Edits to a minibinder against a SUI1 domain-containing protein

The starting design was a 94-residue minibinder that laid two helices against its target, a SUI1 domain-containing protein from the Bacteroidota/Chlorobiota group. All structures and outcomes described here were computed rather than measured.

Target sequence: MKNDKNRRERDGIVYSTSSDFEYQYNQEEEATTLPPQQQNLRVQLDKKSRGGKQVTLITGFIGKDEDLQTLAKLLKTKCGVGGNAKDGEILIQGDFREKIMAVLTDLRYKVKKIGG

Starting design: SEEEEETRQMLEQIRVQARMITERFGKLIAKLLRELAAEVRRGGADSPAAREIVRKIAKLLRAERRNMRRAVEQHYRNYGKHNPVARALKRAAQ

Modelled complex:
Amino acid sequence: MKNDKNRRERDGIVYSTSSDFEYQYNQEEEATTLPPQQQNLRVQLDKKSRGGKQVTLITGFIGKDEDLQTLAKLLKTKCGVGGNAKDGEILIQGDFREKIMAVLTDLRYKVKKIGG
Amino acid sequence: SEEEEETRQMLEQIRVQARMITERFGKLIAKLLRELAAEVRRGGADSPAAREIVRKIAKLLRAERRNMRRAVEQHYRNYGKHNPVARALKRAAQ
């Protein structure tokens, strides 16, 4: 069985100059995501929630929106609730500050709980 | 002070992020420069292939600047109007 990946790697100079360039160029338009240990995340309860519901707000994320959405999906799954993410912020329905602190710490994020 | 510590943390994040950006784009540009040198030897500086490589290098340089600008804007969003260093960097990145 021919391995198509190996053939492309042996011809890779031409292929990597054309299609790989366009792919990497498009991927580099967003700010580079910092590793978890270089992030400074903050977790707080939104005391003046919209619609009267409590939400847990995570702020301070530095990186691509795709990576923010991936983290938000993990937190929603771990907490079993809805939420959304945009602009470096994640909103999780309910008061899940302690669980979110634990999950983020396990992922090696620097994270602080904000008391205000 | 807490404001000085916040600024120090922000600048460290920017420093790390800028290093990552510069290293990634630098590798891509260095590869294209090696390809350009080979093409100039093979077909001359005015060849269509050489011109295409130069155009790709120019696009990468512009993308690197945009990536850096977006990085600064994220820090401005996170530290906001309350940090004069973040505001100054945002203006400089325009």

On the binder's first helix, Q13, V16, Q17 and M20 lay along the target from T32 to Q38, and R24 formed a salt bridge with target E28. The second helix ran from the target's aromatic F21 and Y25, past its acidic E29, to its G60–G63 loop and D87.

1. In this variant, Q to V at position 74 rendered the binder less sticky toward the target, as predicted against the starting design. Binder Q74, on the second helix, had rested on target I62 and G63 and hydrogen-bonded to the G63 backbone. Valine kept only the I62 contact, and binder N67 lost hydrogen bonds to target E28 and E30. The loop probably needed a polar side chain that could reach its backbone.

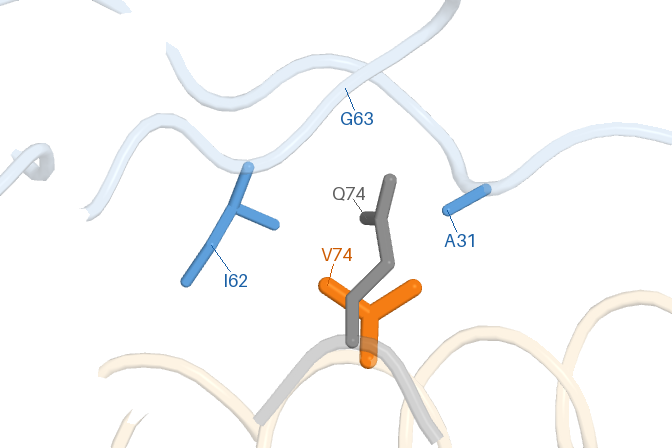
Q to V at position 74, with the old side chain in gray, the new one in orange and target A31, I62 and G63 in blue. The close-ups each come from a single predicted structure, whose polar contacts are dashed; the description keeps to bonds found in a majority of the models.

2. A to S at position 18, with K to M at position 59, made predicted binding stronger, and this variant became the running best. Binder position 18 had no stable target contact before or after. Methionine lay against target F21 and Y25, as lysine had. An uncharged, flexible side chain may have suited those rings better, but neither edit was tested alone.

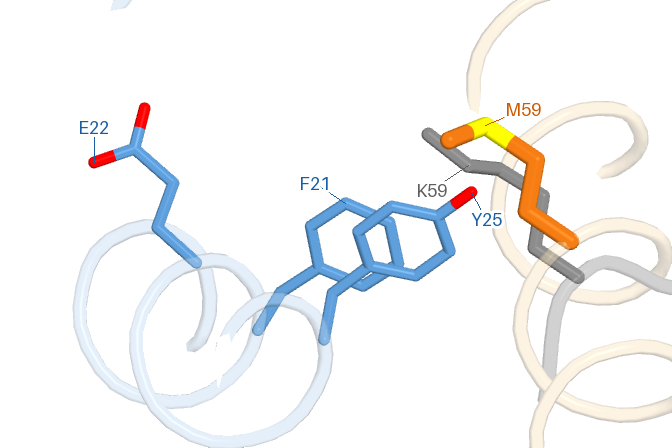
K to M at position 59, with target F21, E22 and Y25.

3. The binder was modified through A to I at position 71 and R to K at position 77, and its predicted affinity fell sharply. Binder A71 had grazed target A31, while R77 had rested on target D87 and hydrogen-bonded to its backbone. Neither replacement held a stable contact, and binder N67 again lost bonds to target E28 and E30. Lysine's shorter reach, isoleucine's bulk or both could have been responsible.

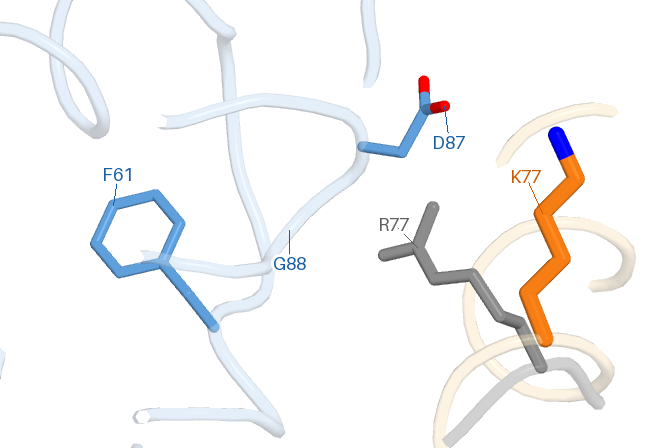
R to K at position 77, with target F61, D87 and G88.

4. For Q to H at position 17 with L to Q at position 28, the predicted binding verdict was unfavorable. Histidine preserved the hydrogen bond to the target T32 backbone and the contact with L34, and also reached I62. Glutamine at position 28 gave up leucine's contact with target Q24. The binder shifted, its V16, F25 and L60 losing contacts, so the cost may have been spread across the interface.

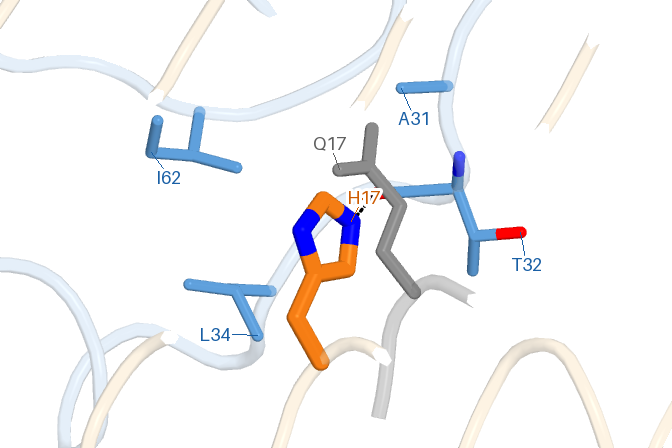
Q to H at position 17, with target A31, T32, L34 and I62.

5. R to P at position 24, with R to M at position 70, rendered the modelled binder far less sticky. Binder R24 had paired with target E28 and hydrogen-bonded to target Q24 and T32, while binder R70 had touched target A31. The variant could not be placed reliably on the target. Proline lacks a backbone amide hydrogen and plausibly disrupted the first helix, although methionine may have contributed.

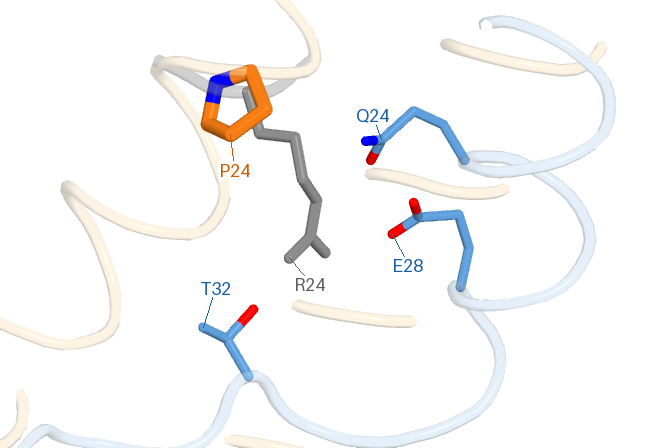
R to P at position 24, laid onto the earlier design's pose, with target Q24, E28 and T32.

6. Q to E at position 9, with R to K at position 24, made computed binding stronger, and both edits entered the running best. Lysine retained the salt bridge to target E28 and the hydrogen bond to T32, though not the one to Q24, and binder I21 gained a contact with target T32. Glutamate brushed target N40, as glutamine had, and now K112 as well. Charge attraction there may have helped, but the edits' effects could not be separated.

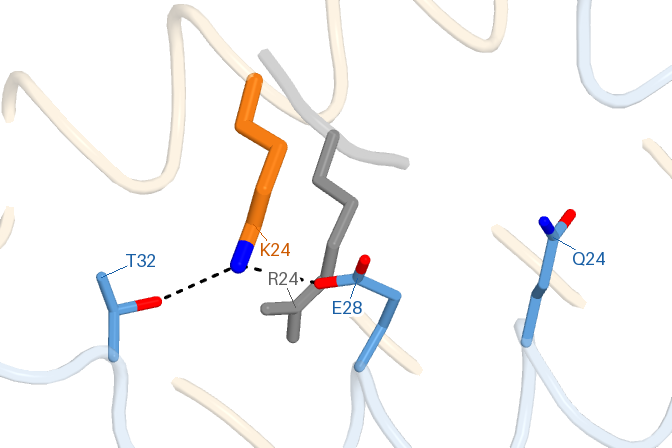
R to K at position 24, with target Q24, E28 and T32.

7. With F to P at position 25, the binder's predicted affinity fell steeply. The phenylalanine had lain against target E28, whereas the variant had no dependable binding arrangement. As at the neighboring position, proline probably distorted the first helix.

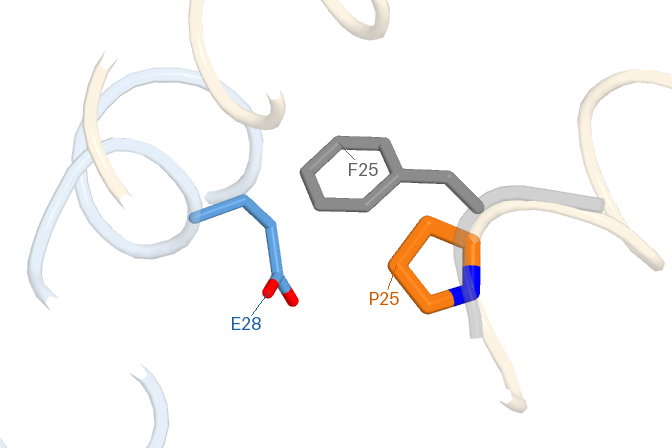
F to P at position 25, laid onto the earlier design's pose, with target E28.

8. For A to S at position 71, the computed effect on binding was unfavorable. Both side chains only skimmed target A31, and binder I21 lost its contact with target T32. These contacts explained little, though serine's polarity or lower helix propensity may have mattered.

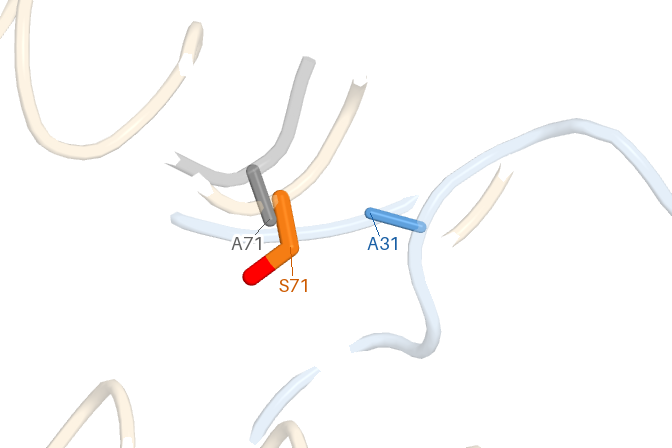
A to S at position 71, with target A31.

9. V to Q at position 16, with Q to L at position 74, was predicted to leave the binder much less sticky. Glutamine at position 16 kept valine's contact with target Q38 but lost hydrophobic L34. Leucine touched target A31, I62 and G63, yet could not hydrogen-bond to the G63 backbone, and binder R77 lost its bond to the target F61 backbone. Together with variant 1, this suggested that nonpolar contact could not replace the bond from position 74, although either edit could have been costly here.

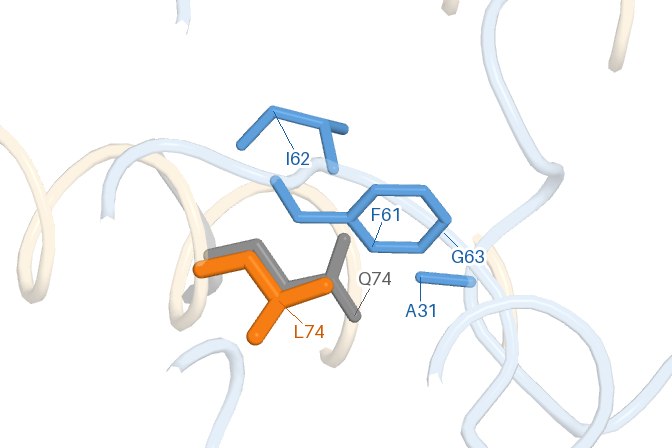
Q to L at position 74, with target A31, F61, I62 and G63.

10. Q to R at position 17, with L to V at position 60, made predicted binding far weaker. Arginine kept the contacts with target T32 and L34 and added I62, while valine, like leucine, met target F21 and Y25. The losses lay elsewhere: binder I21 and R70 left target T32 and A31, respectively, and binder R77 lost its bond to target F61. A bulkier residue on one helix and a shorter one on the other may have unsettled the fit.

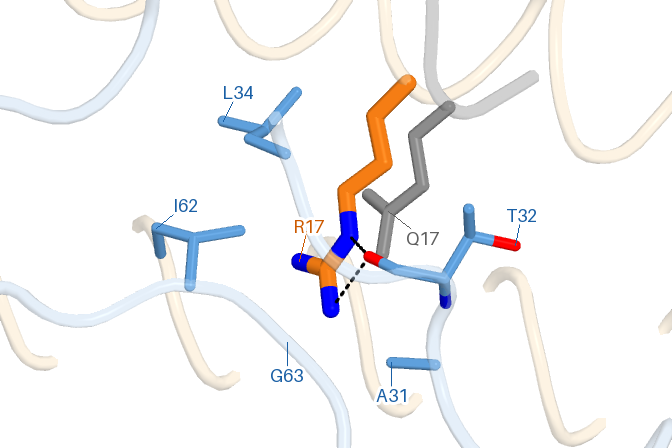
Q to R at position 17, with target A31, T32, L34, I62 and G63.

11. The binder was altered through K to F at position 56 and M to Y at position 59, and its expected affinity fell. Phenylalanine kept lysine's contact with target F21 and added T17. Tyrosine traded methionine's contacts with target F21 and E22 for contact with Y25 and hydrogen bonds to N26 and E29, while binder R70 left target A31. The new contacts apparently did not repay those lost.

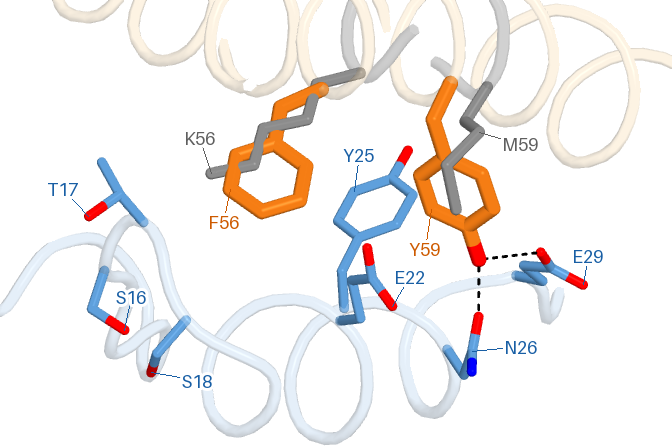
K to F at position 56 and M to Y at position 59, with target S16, T17, S18, E22, Y25, N26 and E29.

12. For R to K at position 66, the predicted binding verdict was favorable, and the edit joined the running best. Both residues lay against target E29 and formed a salt bridge with it from the second helix. The positive charge was conserved, and the contacts did not explain the gain.

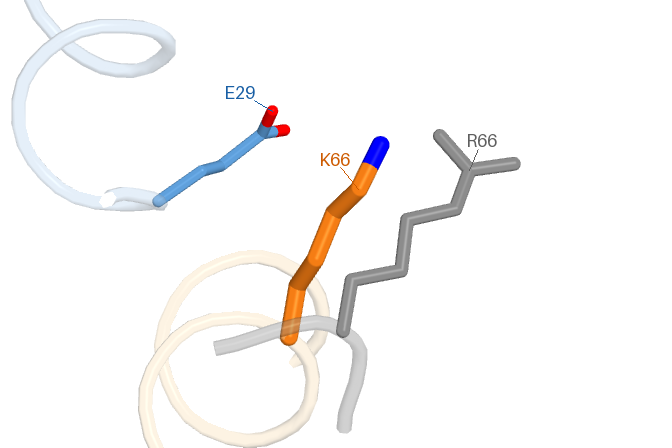
R to K at position 66, with target E29.

13. A to G at position 30, with K to R at position 56, left the modelled binder about as sticky as the running best, and neither edit was kept. Binder position 30 had no lasting target contact in either form. Arginine stayed on target F21 and added hydrogen bonds to the target backbone at I13 and S16, while binder R55 paired with target E22. Glycine's poor helix propensity might have offset a gain, or the added bonds might have been worth little.

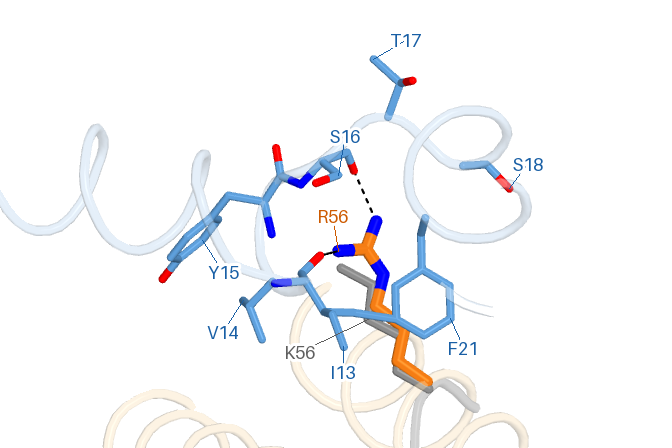
K to R at position 56, with target I13 through S18 and F21.

14. N to T at position 78 made computed binding weaker. Asparagine had hydrogen-bonded to the target G60 backbone, whereas threonine merely touched that residue, and binder R77 lost its bond to target F61. Threonine was probably too short to engage the loop in the same way.

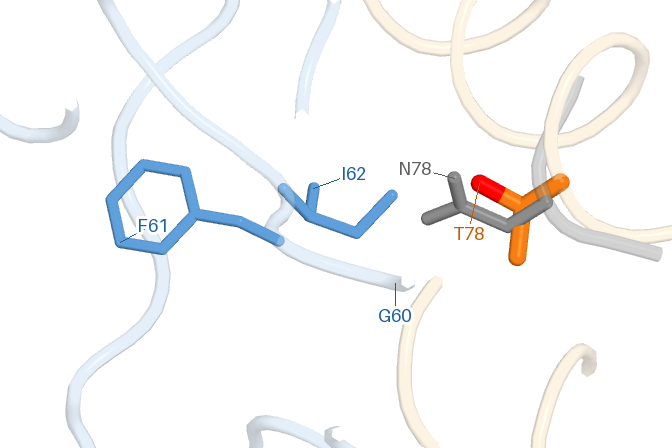
N to T at position 78, with target G60, F61 and I62.

15. With R to E at position 62, the binder's predicted affinity held about steady, and the running best was unchanged. Arginine had made no stable contact, and glutamate only grazed target Y25, while binder R70 gained a contact with target E29. The position seemed too peripheral for a charge reversal to matter.

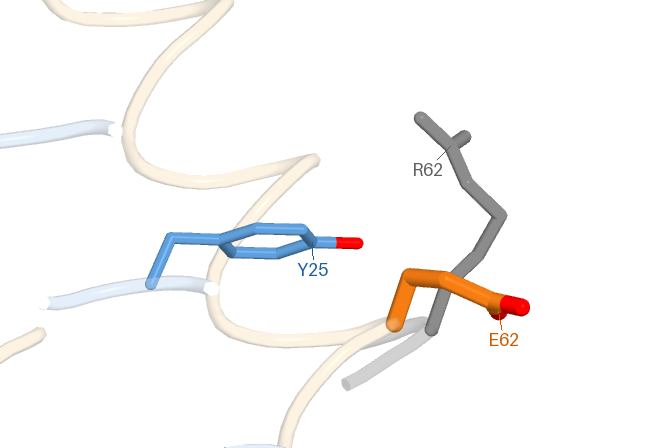
R to E at position 62, with target Y25.

16. For T to R at position 22, the computed binding verdict was neutral, and the edit was not kept. Neither side chain engaged the target from this first-helix position, which probably explained the tolerance of added bulk and charge.

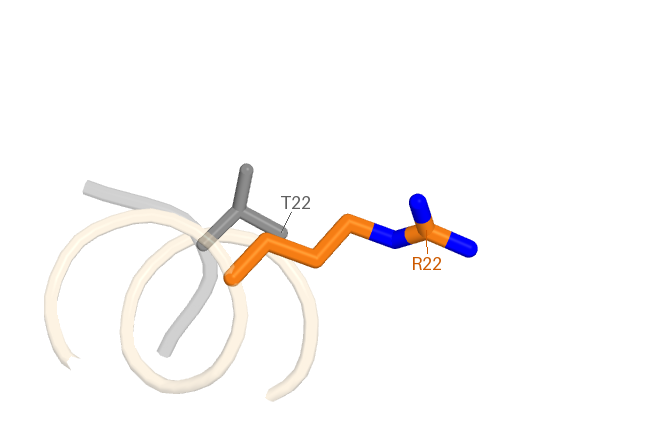
T to R at position 22, with no target residue close enough to be drawn.

17. K to R at position 56, with N to T at position 78, was predicted to render the binder less sticky. Arginine touched target F21 as lysine had, without the backbone bonds seen in variant 13. Threonine lost the hydrogen bond to target G60 and only brushed G60 and I62. New contacts from binder R55 and Q74 did not compensate, and variant 14 pointed to threonine as the likelier cause.

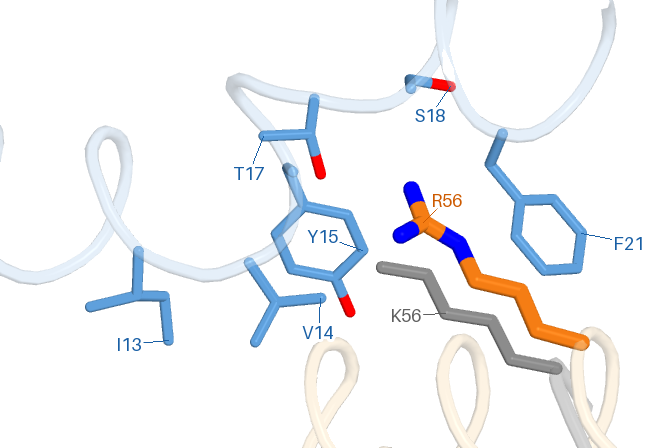
K to R at position 56, with target I13, V14, Y15, T17, S18 and F21.

The overall best was variant 12, which carried E9, S18, K24, M59 and K66 and was predicted to bind far better than the starting design. In its confidently modelled interface, binder E9 formed salt bridges with target R42 and K112, and binder E5 also paired with target K112.

Final design: SEEEEETREMLEQIRVQSRMITEKFGKLIAKLLRELAAEVRRGGADSPAAREIVRKIAMLLRAERKNMRRAVEQHYRNYGKHNPVARALKRAAQ

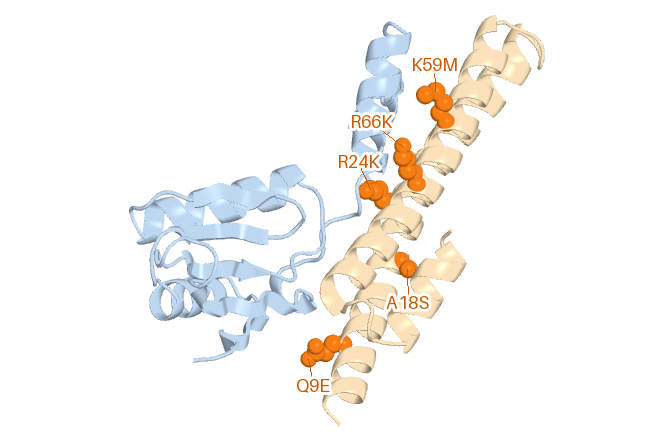
The whole final complex, with the target in pale blue, the binder in pale orange and side chains that differ from the start as orange spheres.

Against this target, the predictions favored polar side chains able to reach its backbone, chiefly in loops. The clearest cases were binder Q74 and N78, bonded to target G63 and G60, and the best design held similar bonds through its Q13, Q17, N67 and R77. Nonpolar binder residues supplied the packing: V16, M20 and I21 along target T32–P35, and M59 and L60 on target F21 and Y25. The favored designs also matched charges, with lysines at binder positions 24 and 66 facing target E28 and E29, and glutamate at position 9 facing target R42 and K112.

The predictions disfavored proline within the first helix, nonpolar replacements at binder position 74, threonine at 78 and serine in place of alanine at 71. Variants with larger residues at 17 or 71, aromatics at 56 and 59, or lysine at 77 also fared worse, though these were tested only in paired edits. Added contacts alone were no assurance of better predicted binding.